The target was a DUF3284 domain-containing protein from Spiroplasma.

Target sequence: MENNLLEQVYNYEKAVYQNTQQEQKRIMAVAVHFEIPAMPTEIFEILYKFLNQDAKTKITKDSSTGQVFIRKFNNQTLHYVLTKNHYTKEIELATFIDMNLFKINFDLIKVNNVNSEIVYTESWRWPTALKIKYRQKKLFKQKVKDKGYEIKTSIFEQLK

Starting minibinder: MKIFDNPEFNELAAKFLAKFSKMSTEELEKLLKELEEKGDDGNEIYNVMKYVIRFILQDRAEQ

In silico complex, binder last:
Amino acid sequence: MENNLLEQVYNYEKAVYQNTQQEQKRIMAVAVHFEIPAMPTEIFEILYKFLNQDAKTKITKDSSTGQVFIRKFNNQTLHYVLTKNHYTKEIELATFIDMNLFKINFDLIKVNNVNSEIVYTESWRWPTALKIKYRQKKLFKQKVKDKGYEIKTSIFEQLK
Amino acid sequence: MKIFDNPEFNELAAKFLAKFSKMSTEELEKLLKELEEKGDDGNEIYNVMKYVIRFILQDRAEQ
């Protein structure tokens, strides 16, 4: 155990010192952007409904950082933690999957008096720097795009 | 880490994430230092606590 930790530290330091190309990353993040012809308050209420559809504990505009959002899937309990809840501006949920930090972020930007933009981001963070393979990043990007389209469609349905 | 399989670790880590997300950066740094001073005595709970605190501090430092 101690040798594995020391090896991890050594490998990190070696990579930083010898790396003349892009720095190895501890995070993989993909963001998708889409515009919604609605006011930020209206969009945010829909986002809460979306996030709460299978939840025992409900997230509201008054929920504080640290609130746990529990979801069951195939008899597994997932504990998402609300890490940001800035009404009309940003919602962020975080959990651990396979010992790594996974985050979902909604960032809402007013574009003009008619449209708002949602920036939907999924990210993974590892405890140590990893080489992220091109295929792994490509698959993750496609999954985030598919999820973004699903969220966009759901919002438009609620606005009708 | 042999102490927990991934599902058990993930659940405990999420509980610590929830608890520690409410704490200030200064409080977390103090707690981390105290946990690190205890060393690796094989206490699995303390190891998960340190693991989660390090993630939180990294995120706050990068924002």

Every structure and binding outcome here was predicted by computer, not measured.

## Trial 1: Q58E

We began in the binder's third helix, where Gln58 only grazed the target's Arg26 and Arg125. According to the prediction, Q58E bound about as well as its parent, the starting design. The glutamate formed salt bridges with both arginines, but the binder's Asp59 now lay near the target's Glu92, a repulsion that may have offset them. The parent stayed.

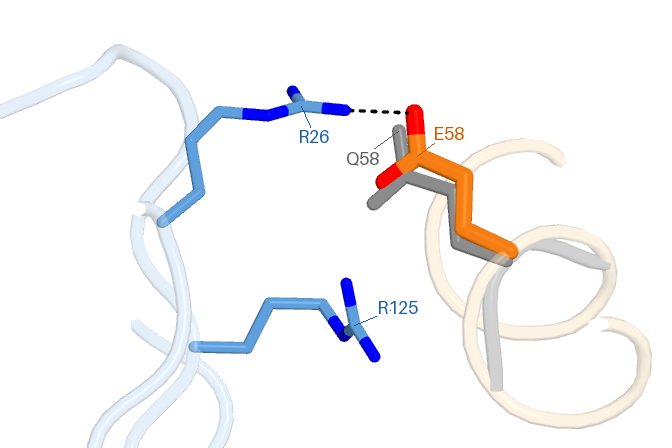
Q58E with target Arg26 and Arg125, the old binder overlaid on the new pose; old side chains are gray, new ones orange and target residues blue. These views use one predicted model apiece and draw its polar contacts as dashes; the discussion ignores those that don't recur across predictions.

## Trial 2: Y51Q and Q58E

Next, Q58E was paired with Y51Q. The binder's Tyr51 had rested against target Phe96 and Pro127 and hydrogen-bonded to the Met99 backbone. With both swaps, predicted affinity held roughly steady. Yet the binder sat differently, with Gln51 just brushing target Lys143 and Glu58 lacking a stable partner, so this said little about the original site. Neither swap was kept.

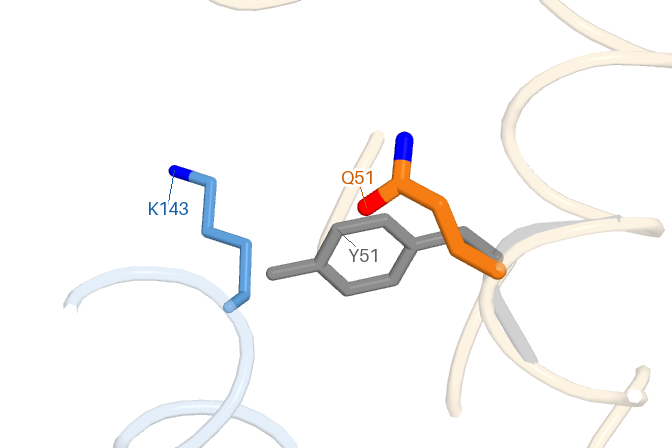
Y51Q with target Lys143, the old binder overlaid on the new pose.

## Trial 3: A18M and F55M

Ala18, in the binder's first helix, touched target Gly66 and Val81. Phe55, in the third, nestled among target Phe96, Leu101, Arg125, Trp126 and Pro127. Binding was computed to be weaker for the double swap, and no reliable pose emerged. Methionine might have crowded the alanine's space or replaced the flat ring poorly; we could not tell which. Both were dropped.

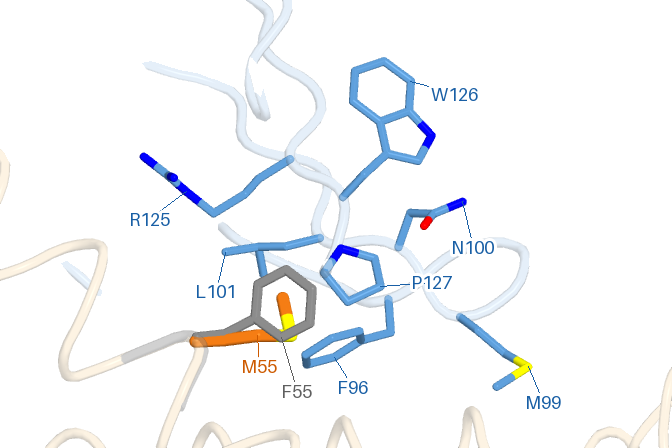
F55M overlaid on the parent's pose, with target residues including Phe96, Leu101, Trp126 and Pro127.

## Trial 4: D59W

The binder's Asp59 formed salt bridges with target Lys103 and Arg125. According to the prediction, D59W bound worse than the parent. It could not be placed with confidence, but putting a bulky, neutral ring between positive side chains plausibly sacrificed useful charge pairing. Aspartate stayed.

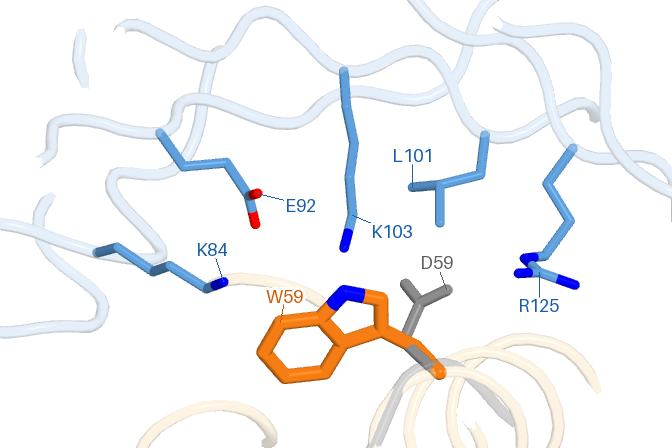
D59W overlaid on the parent's pose, with target residues including Glu92, Lys103 and Arg125.

## Trial 5: A13V and L17R

Back in the first helix, the binder's Ala13 touched target Phe96, while Leu17 lay across Val81, Ala94 and Phe96. With A13V and L17R together, predicted affinity fell, and the pose was uncertain. Burying arginine's charge against this hydrophobic patch seemed the likelier problem, though the valine might also have been too large. The parent stayed.

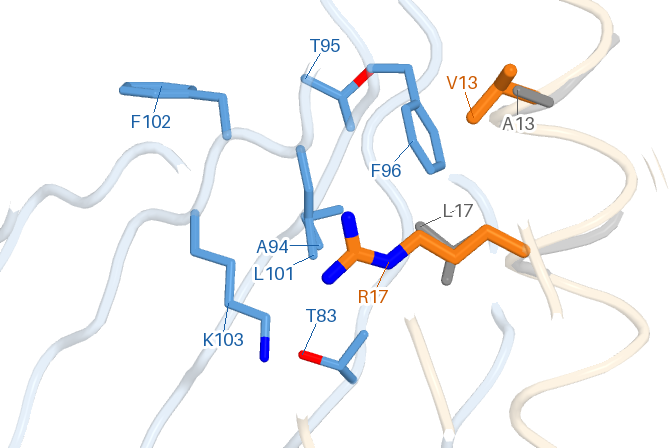
L17R and A13V overlaid on the parent's pose, with target residues including Thr83, Ala94 and Phe96.

## Trial 6: F55H

This trial changed only the binder's Phe55, the ring seated by target Phe96, Trp126 and Pro127. Computed binding for F55H was about unchanged. However, the pose was a different one, with histidine against target Lys138 and Leu139. The tie therefore did not show that histidine could fill phenylalanine's site, and the swap was not kept.

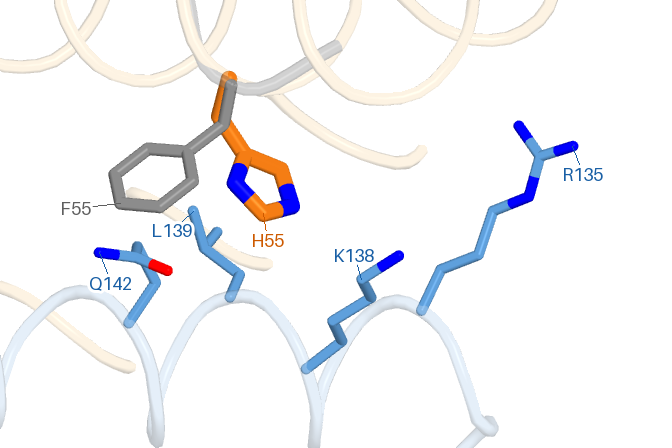
F55H with target Arg135, Lys138, Leu139 and Gln142, the old binder overlaid on the new pose.

## Trial 7: S21V and E62D

The binder's Ser21 only skimmed target Val81 and Thr83, and its Glu62 formed a salt bridge with target Arg125. According to the prediction, S21V with E62D bound far better than the parent. Val21 settled against target Thr65 and Thr83, while Asp62 preserved the bridge with a shorter side chain. Valine probably suited the threonines' methyl groups, and aspartate has less flexibility to lose on binding, but their contributions were not separated. This variant became the parent.

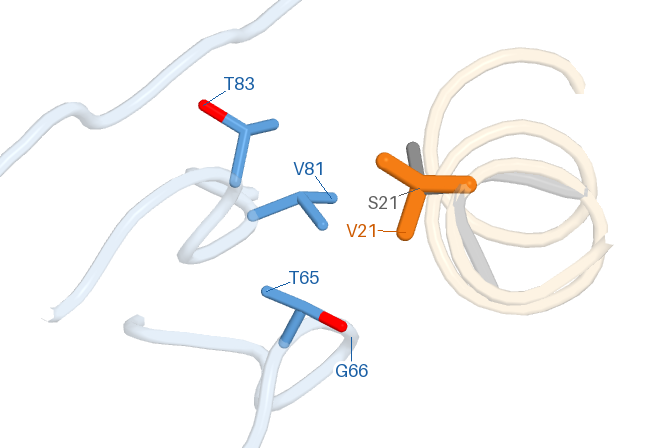
S21V with target Thr65, Gly66, Val81 and Thr83, the old binder overlaid on the new pose.

## Trial 8: E8R

The binder's Glu8 made only glancing contact with target Leu5. With E8R, affinity was expected to stay about level. The arginine found no lasting partner, suggesting that charge mattered little at this peripheral position. The parent stayed.

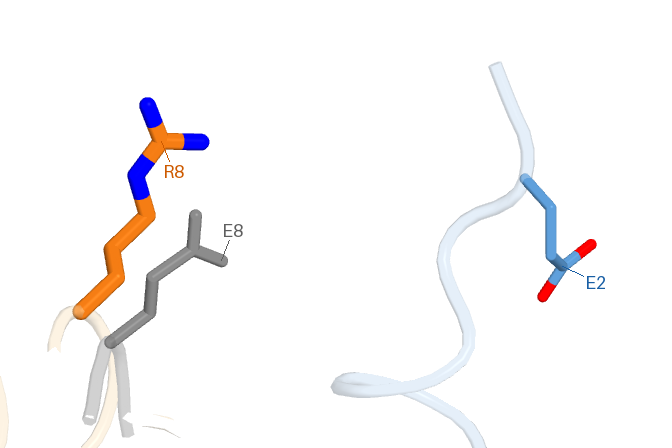
E8R with target Glu2.

## Trial 9: F55Q

We returned to the binder's Phe55 and its largely nonpolar seat around target Phe96 and Pro127. Weaker binding was computed for F55Q. Glutamine retained only the Phe96 contact, and the binder's Val21 lost target Thr65. A flexible, polar side chain apparently could not cover this surface as the ring had. Phenylalanine stayed.

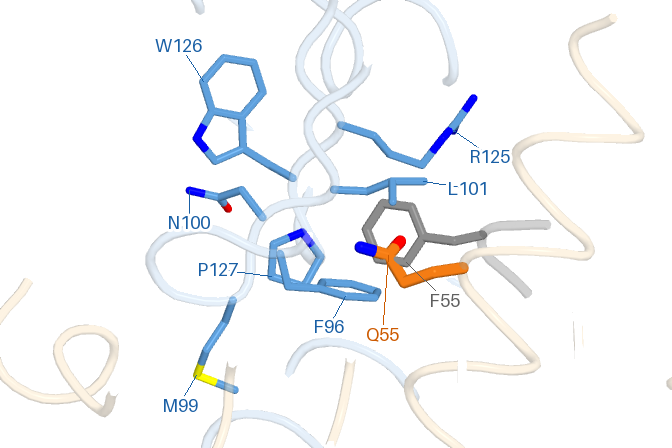
F55Q with target residues including Phe96, Leu101, Arg125, Trp126 and Pro127.

## Trial 10: M1Y and N10I

The binder's Met1 had no regular partner. Its Asn10 lay against target Phe96 and Ile97 and hydrogen-bonded to the Met99 backbone. According to the prediction, M1Y with N10I bound far worse than the parent. Tyr1 reached target Met99 and Ile10 touched Phe96 and Asp98, but the hydrogen bond was gone. Isoleucine's side chain cannot make that bond, a likely cost, although the tyrosine could have shared the blame. Both were discarded.

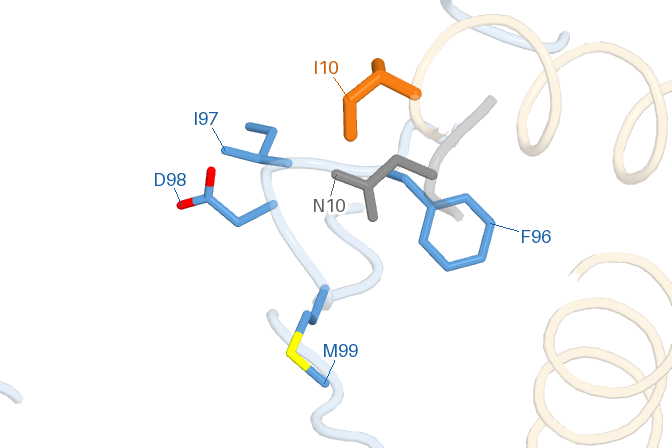
N10I with target Phe96, Ile97, Asp98 and Met99.

## Trial 11: N10D and A14V

Here the binder's Asn10, with its bond to the target's Met99 backbone, was changed along with Ala14, which touched target His79. With N10D and A14V, predicted affinity rose. Asp10 hydrogen-bonded to the backbone of both target Asp98 and Met99, despite the nearby negative charge of Asp98. Val14 kept His79 and also reached Thr95 and Phe96. A carboxylate readily accepts bonds from backbone NH groups, and valine fills more space than alanine, so either could have helped. The pair was carried forward in a new parent.

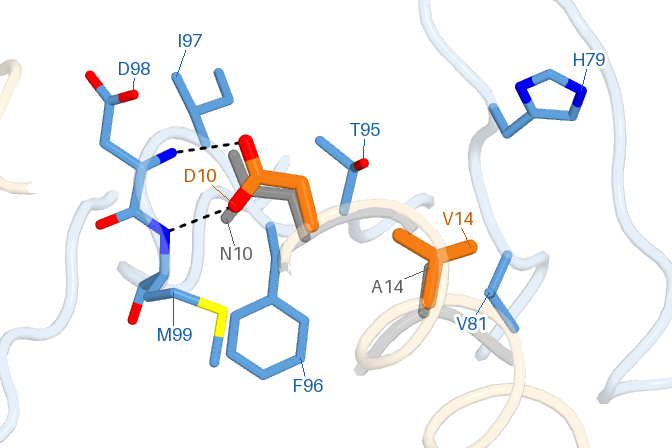
N10D and A14V with target residues including His79, Thr95, Phe96, Asp98 and Met99.

## Trial 12: F4M and K50Q

Phe4, in the binder's opening loop, touched target Gln8, Val9, Tyr12 and Met99, while the binder's Lys50 leaned on target Glu13. Computed binding for F4M with K50Q was essentially unaltered. Neither new residue held a stable contact, so the old contacts perhaps contributed little in this pose. The parent stayed.

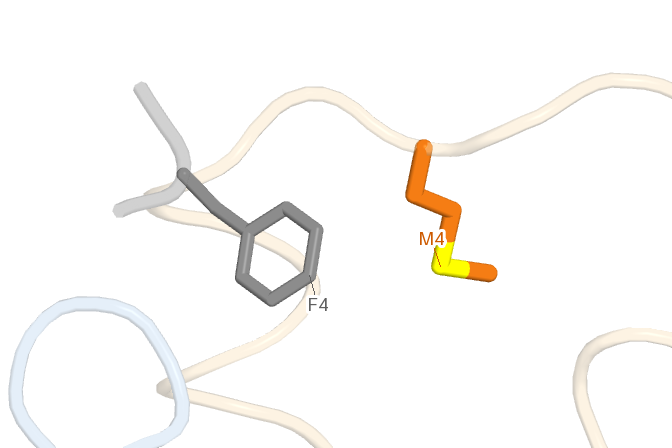
F4M, the old binder overlaid on the new pose, with no target residue near enough to draw.

## Trial 13: A18M and F55V

The binder's Ala18 now touched just target Val81, and Phe55 still sat by target Phe96, Trp126 and Pro127. According to the prediction, A18M with F55V bound far worse than the parent, and no dependable pose was found. Valine is much smaller than phenylalanine and less suited to a helix. Still, A18M had also been in trial 3 and was never tested alone, so it remained a suspect. Neither was kept.

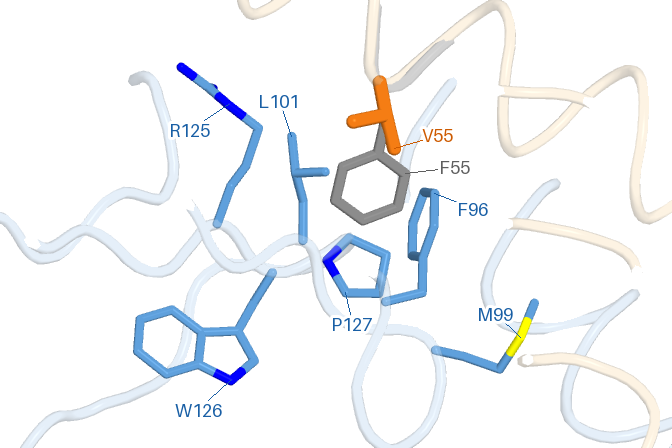
F55V overlaid on the parent's pose, with target residues including Phe96, Leu101, Trp126 and Pro127.

## Trial 14: R54L

Arg54, in the binder's third helix, lay against target Glu13 and Tyr17 and formed a salt bridge with Glu13. With R54L, affinity was predicted to rise. The pose shifted, and leucine fitted against Tyr10, Glu13, Lys14 and Tyr17 of the target's helix, while the binder's Ile3 picked up target Leu5 and Leu130. Contact with tyrosine rings and the carbon stems of charged residues apparently outweighed the lost bridge. R54L joined the parent.

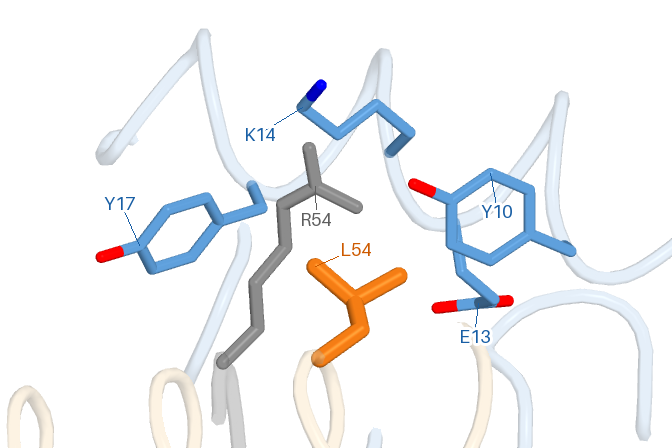
R54L with target Tyr10, Glu13, Lys14 and Tyr17.

## Trial 15: Q63H

The binder's last residue, Gln63, just brushed target Lys84 and Lys103. Computed binding for Q63H was much the same. Histidine made no persistent contact, as might be expected at a loose chain end. The parent stayed.

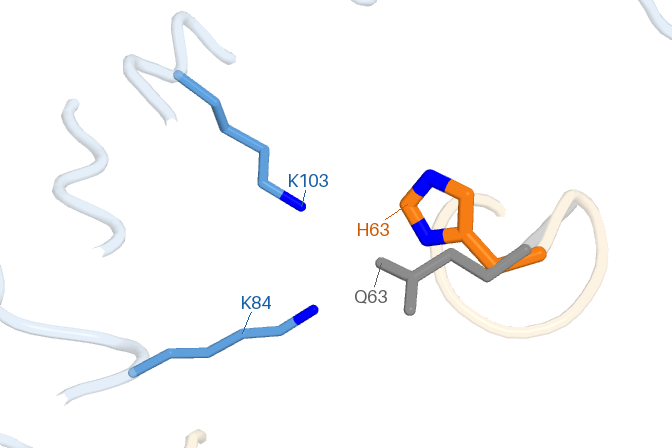
Q63H with target Lys84 and Lys103.

## Trial 16: D10Q and D62E

The binder's Asp10 bonded to the backbone of target Asp98 and Met99. Its Asp62 bridged to target Arg125 and touched Ile27, close to Glu23. According to the prediction, D10Q with D62E bound worse than the parent. Glu62 formed salt bridges with Arg26 and Arg125 but lost Ile27, while Gln10 merely grazed Asp98. Glutamine, though polar, may have been too long to make the backbone bonds; the change at 62 might also have cost something. Both aspartates stayed.

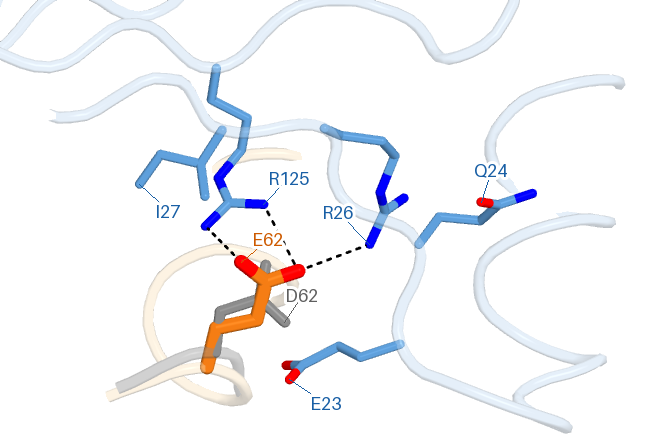
D62E with target Glu23, Gln24, Arg26, Ile27 and Arg125.

## Trial 17: E44D

Glu44, in the binder's third helix, rested against target Asn3. With E44D, predicted affinity hardly moved. The shorter aspartate only just reached Asn3, and the binder's opening loop rearranged to make backbone hydrogen bonds with target Asp98. These changes may have been minor or may have cancelled. The swap was not kept.

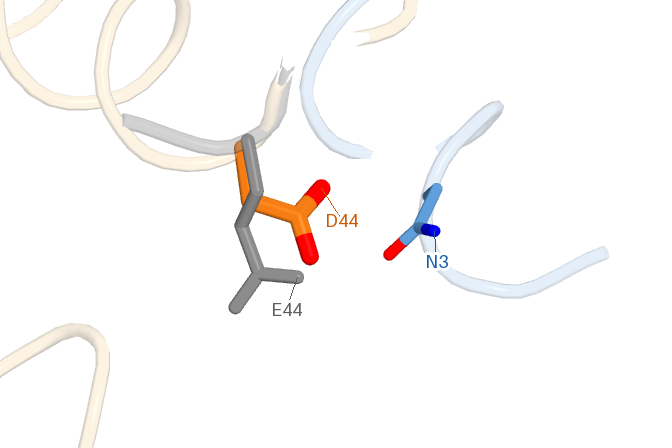
E44D with target Asn3.

## Trial 18: N6M

Asn6, in the binder's opening loop, lightly touched target Glu2. Weaker binding was computed for N6M. Methionine reached target Leu5, Leu6 and Met99, but the binder's Ile3 lost Leu5 and Leu130, and its Val48 lost Leu6. The new side chain seemed to compete for surface that its neighbours already covered. Asparagine stayed.

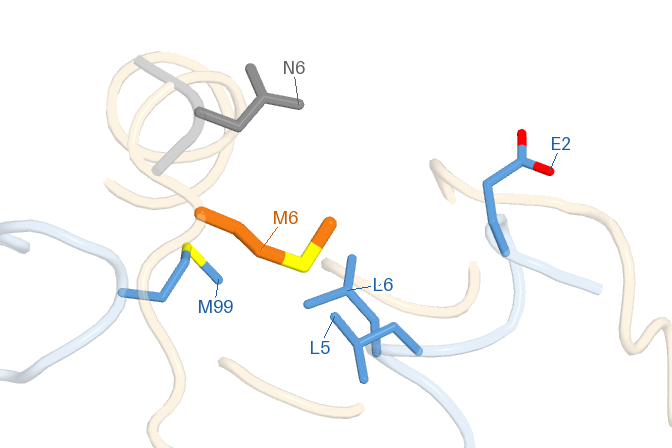
N6M with target Glu2, Leu5, Leu6 and Met99.

## Trial 19: L12A and Y51Q

The binder's Leu12 had no consistent target contact. Its Tyr51 touched target Leu6 and Met99 and hydrogen-bonded to the Met99 backbone. According to the prediction, L12A with Y51Q bound about as well as the parent. Ala12 likewise had no partner, and Gln51 kept only a contact with Met99. Tyrosine's bond thus looked dispensable, though new bonds from the binder's opening loop to target Asp98 may have compensated. The parent stayed.

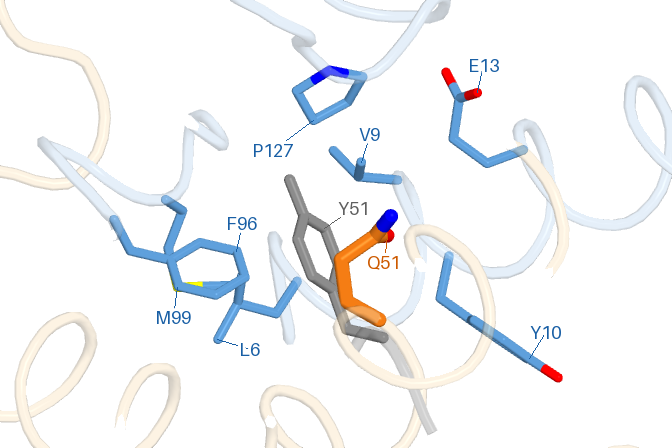
Y51Q with target residues including Leu6, Phe96, Met99 and Pro127.

## What the predictions favored

The best design came from trial 14 and carried N10D, A14V, S21V, R54L and E62D. It had a confidently modelled interface and was predicted to bind far better than the start.

Final sequence: MKIFDNPEFDELAVKFLAKFVKMSTEELEKLLKELEEKGDDGNEIYNVMKYVILFILQDRADQ

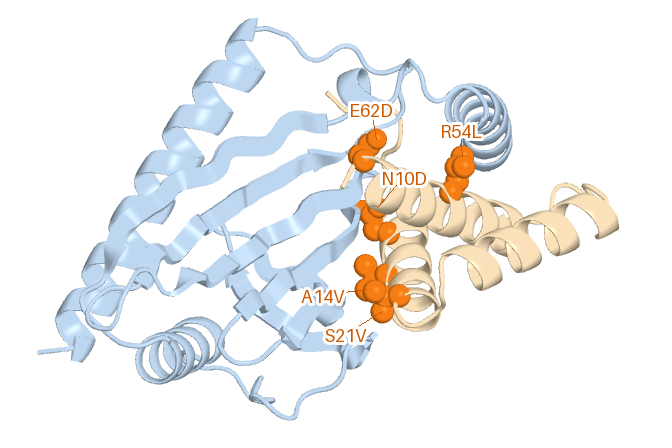
The whole final complex, with the target pale blue, the binder pale orange and side chains that differ from the start as orange spheres.

Across the trials, the predictions favored a hydrophobic binder face over the target's strands, centred on Phe96. That meant leucine at binder position 17 and valines at 14 and 21, although each valine arrived with another swap. Phenylalanine at 55 covered the target from Phe96 to Pro127, and leucine at 54 suited the target helix around Tyr10 and Tyr17 better than arginine did.

The polar anchors they favored were short: aspartate or asparagine at binder position 10 for the backbone around target Met99, and aspartates at 59 and 62 for the basic patch of Lys103 and Arg125.

The predictions argued against replacing Phe55, putting tryptophan at 59 or crowding position 6 with methionine. Less certainly, since these came in pairs, they disfavored arginine at 17, methionine at 18, and isoleucine or glutamine at 10. Extra salt bridges at 58 and swaps at peripheral positions such as 8 and 63 brought no clear predicted gain.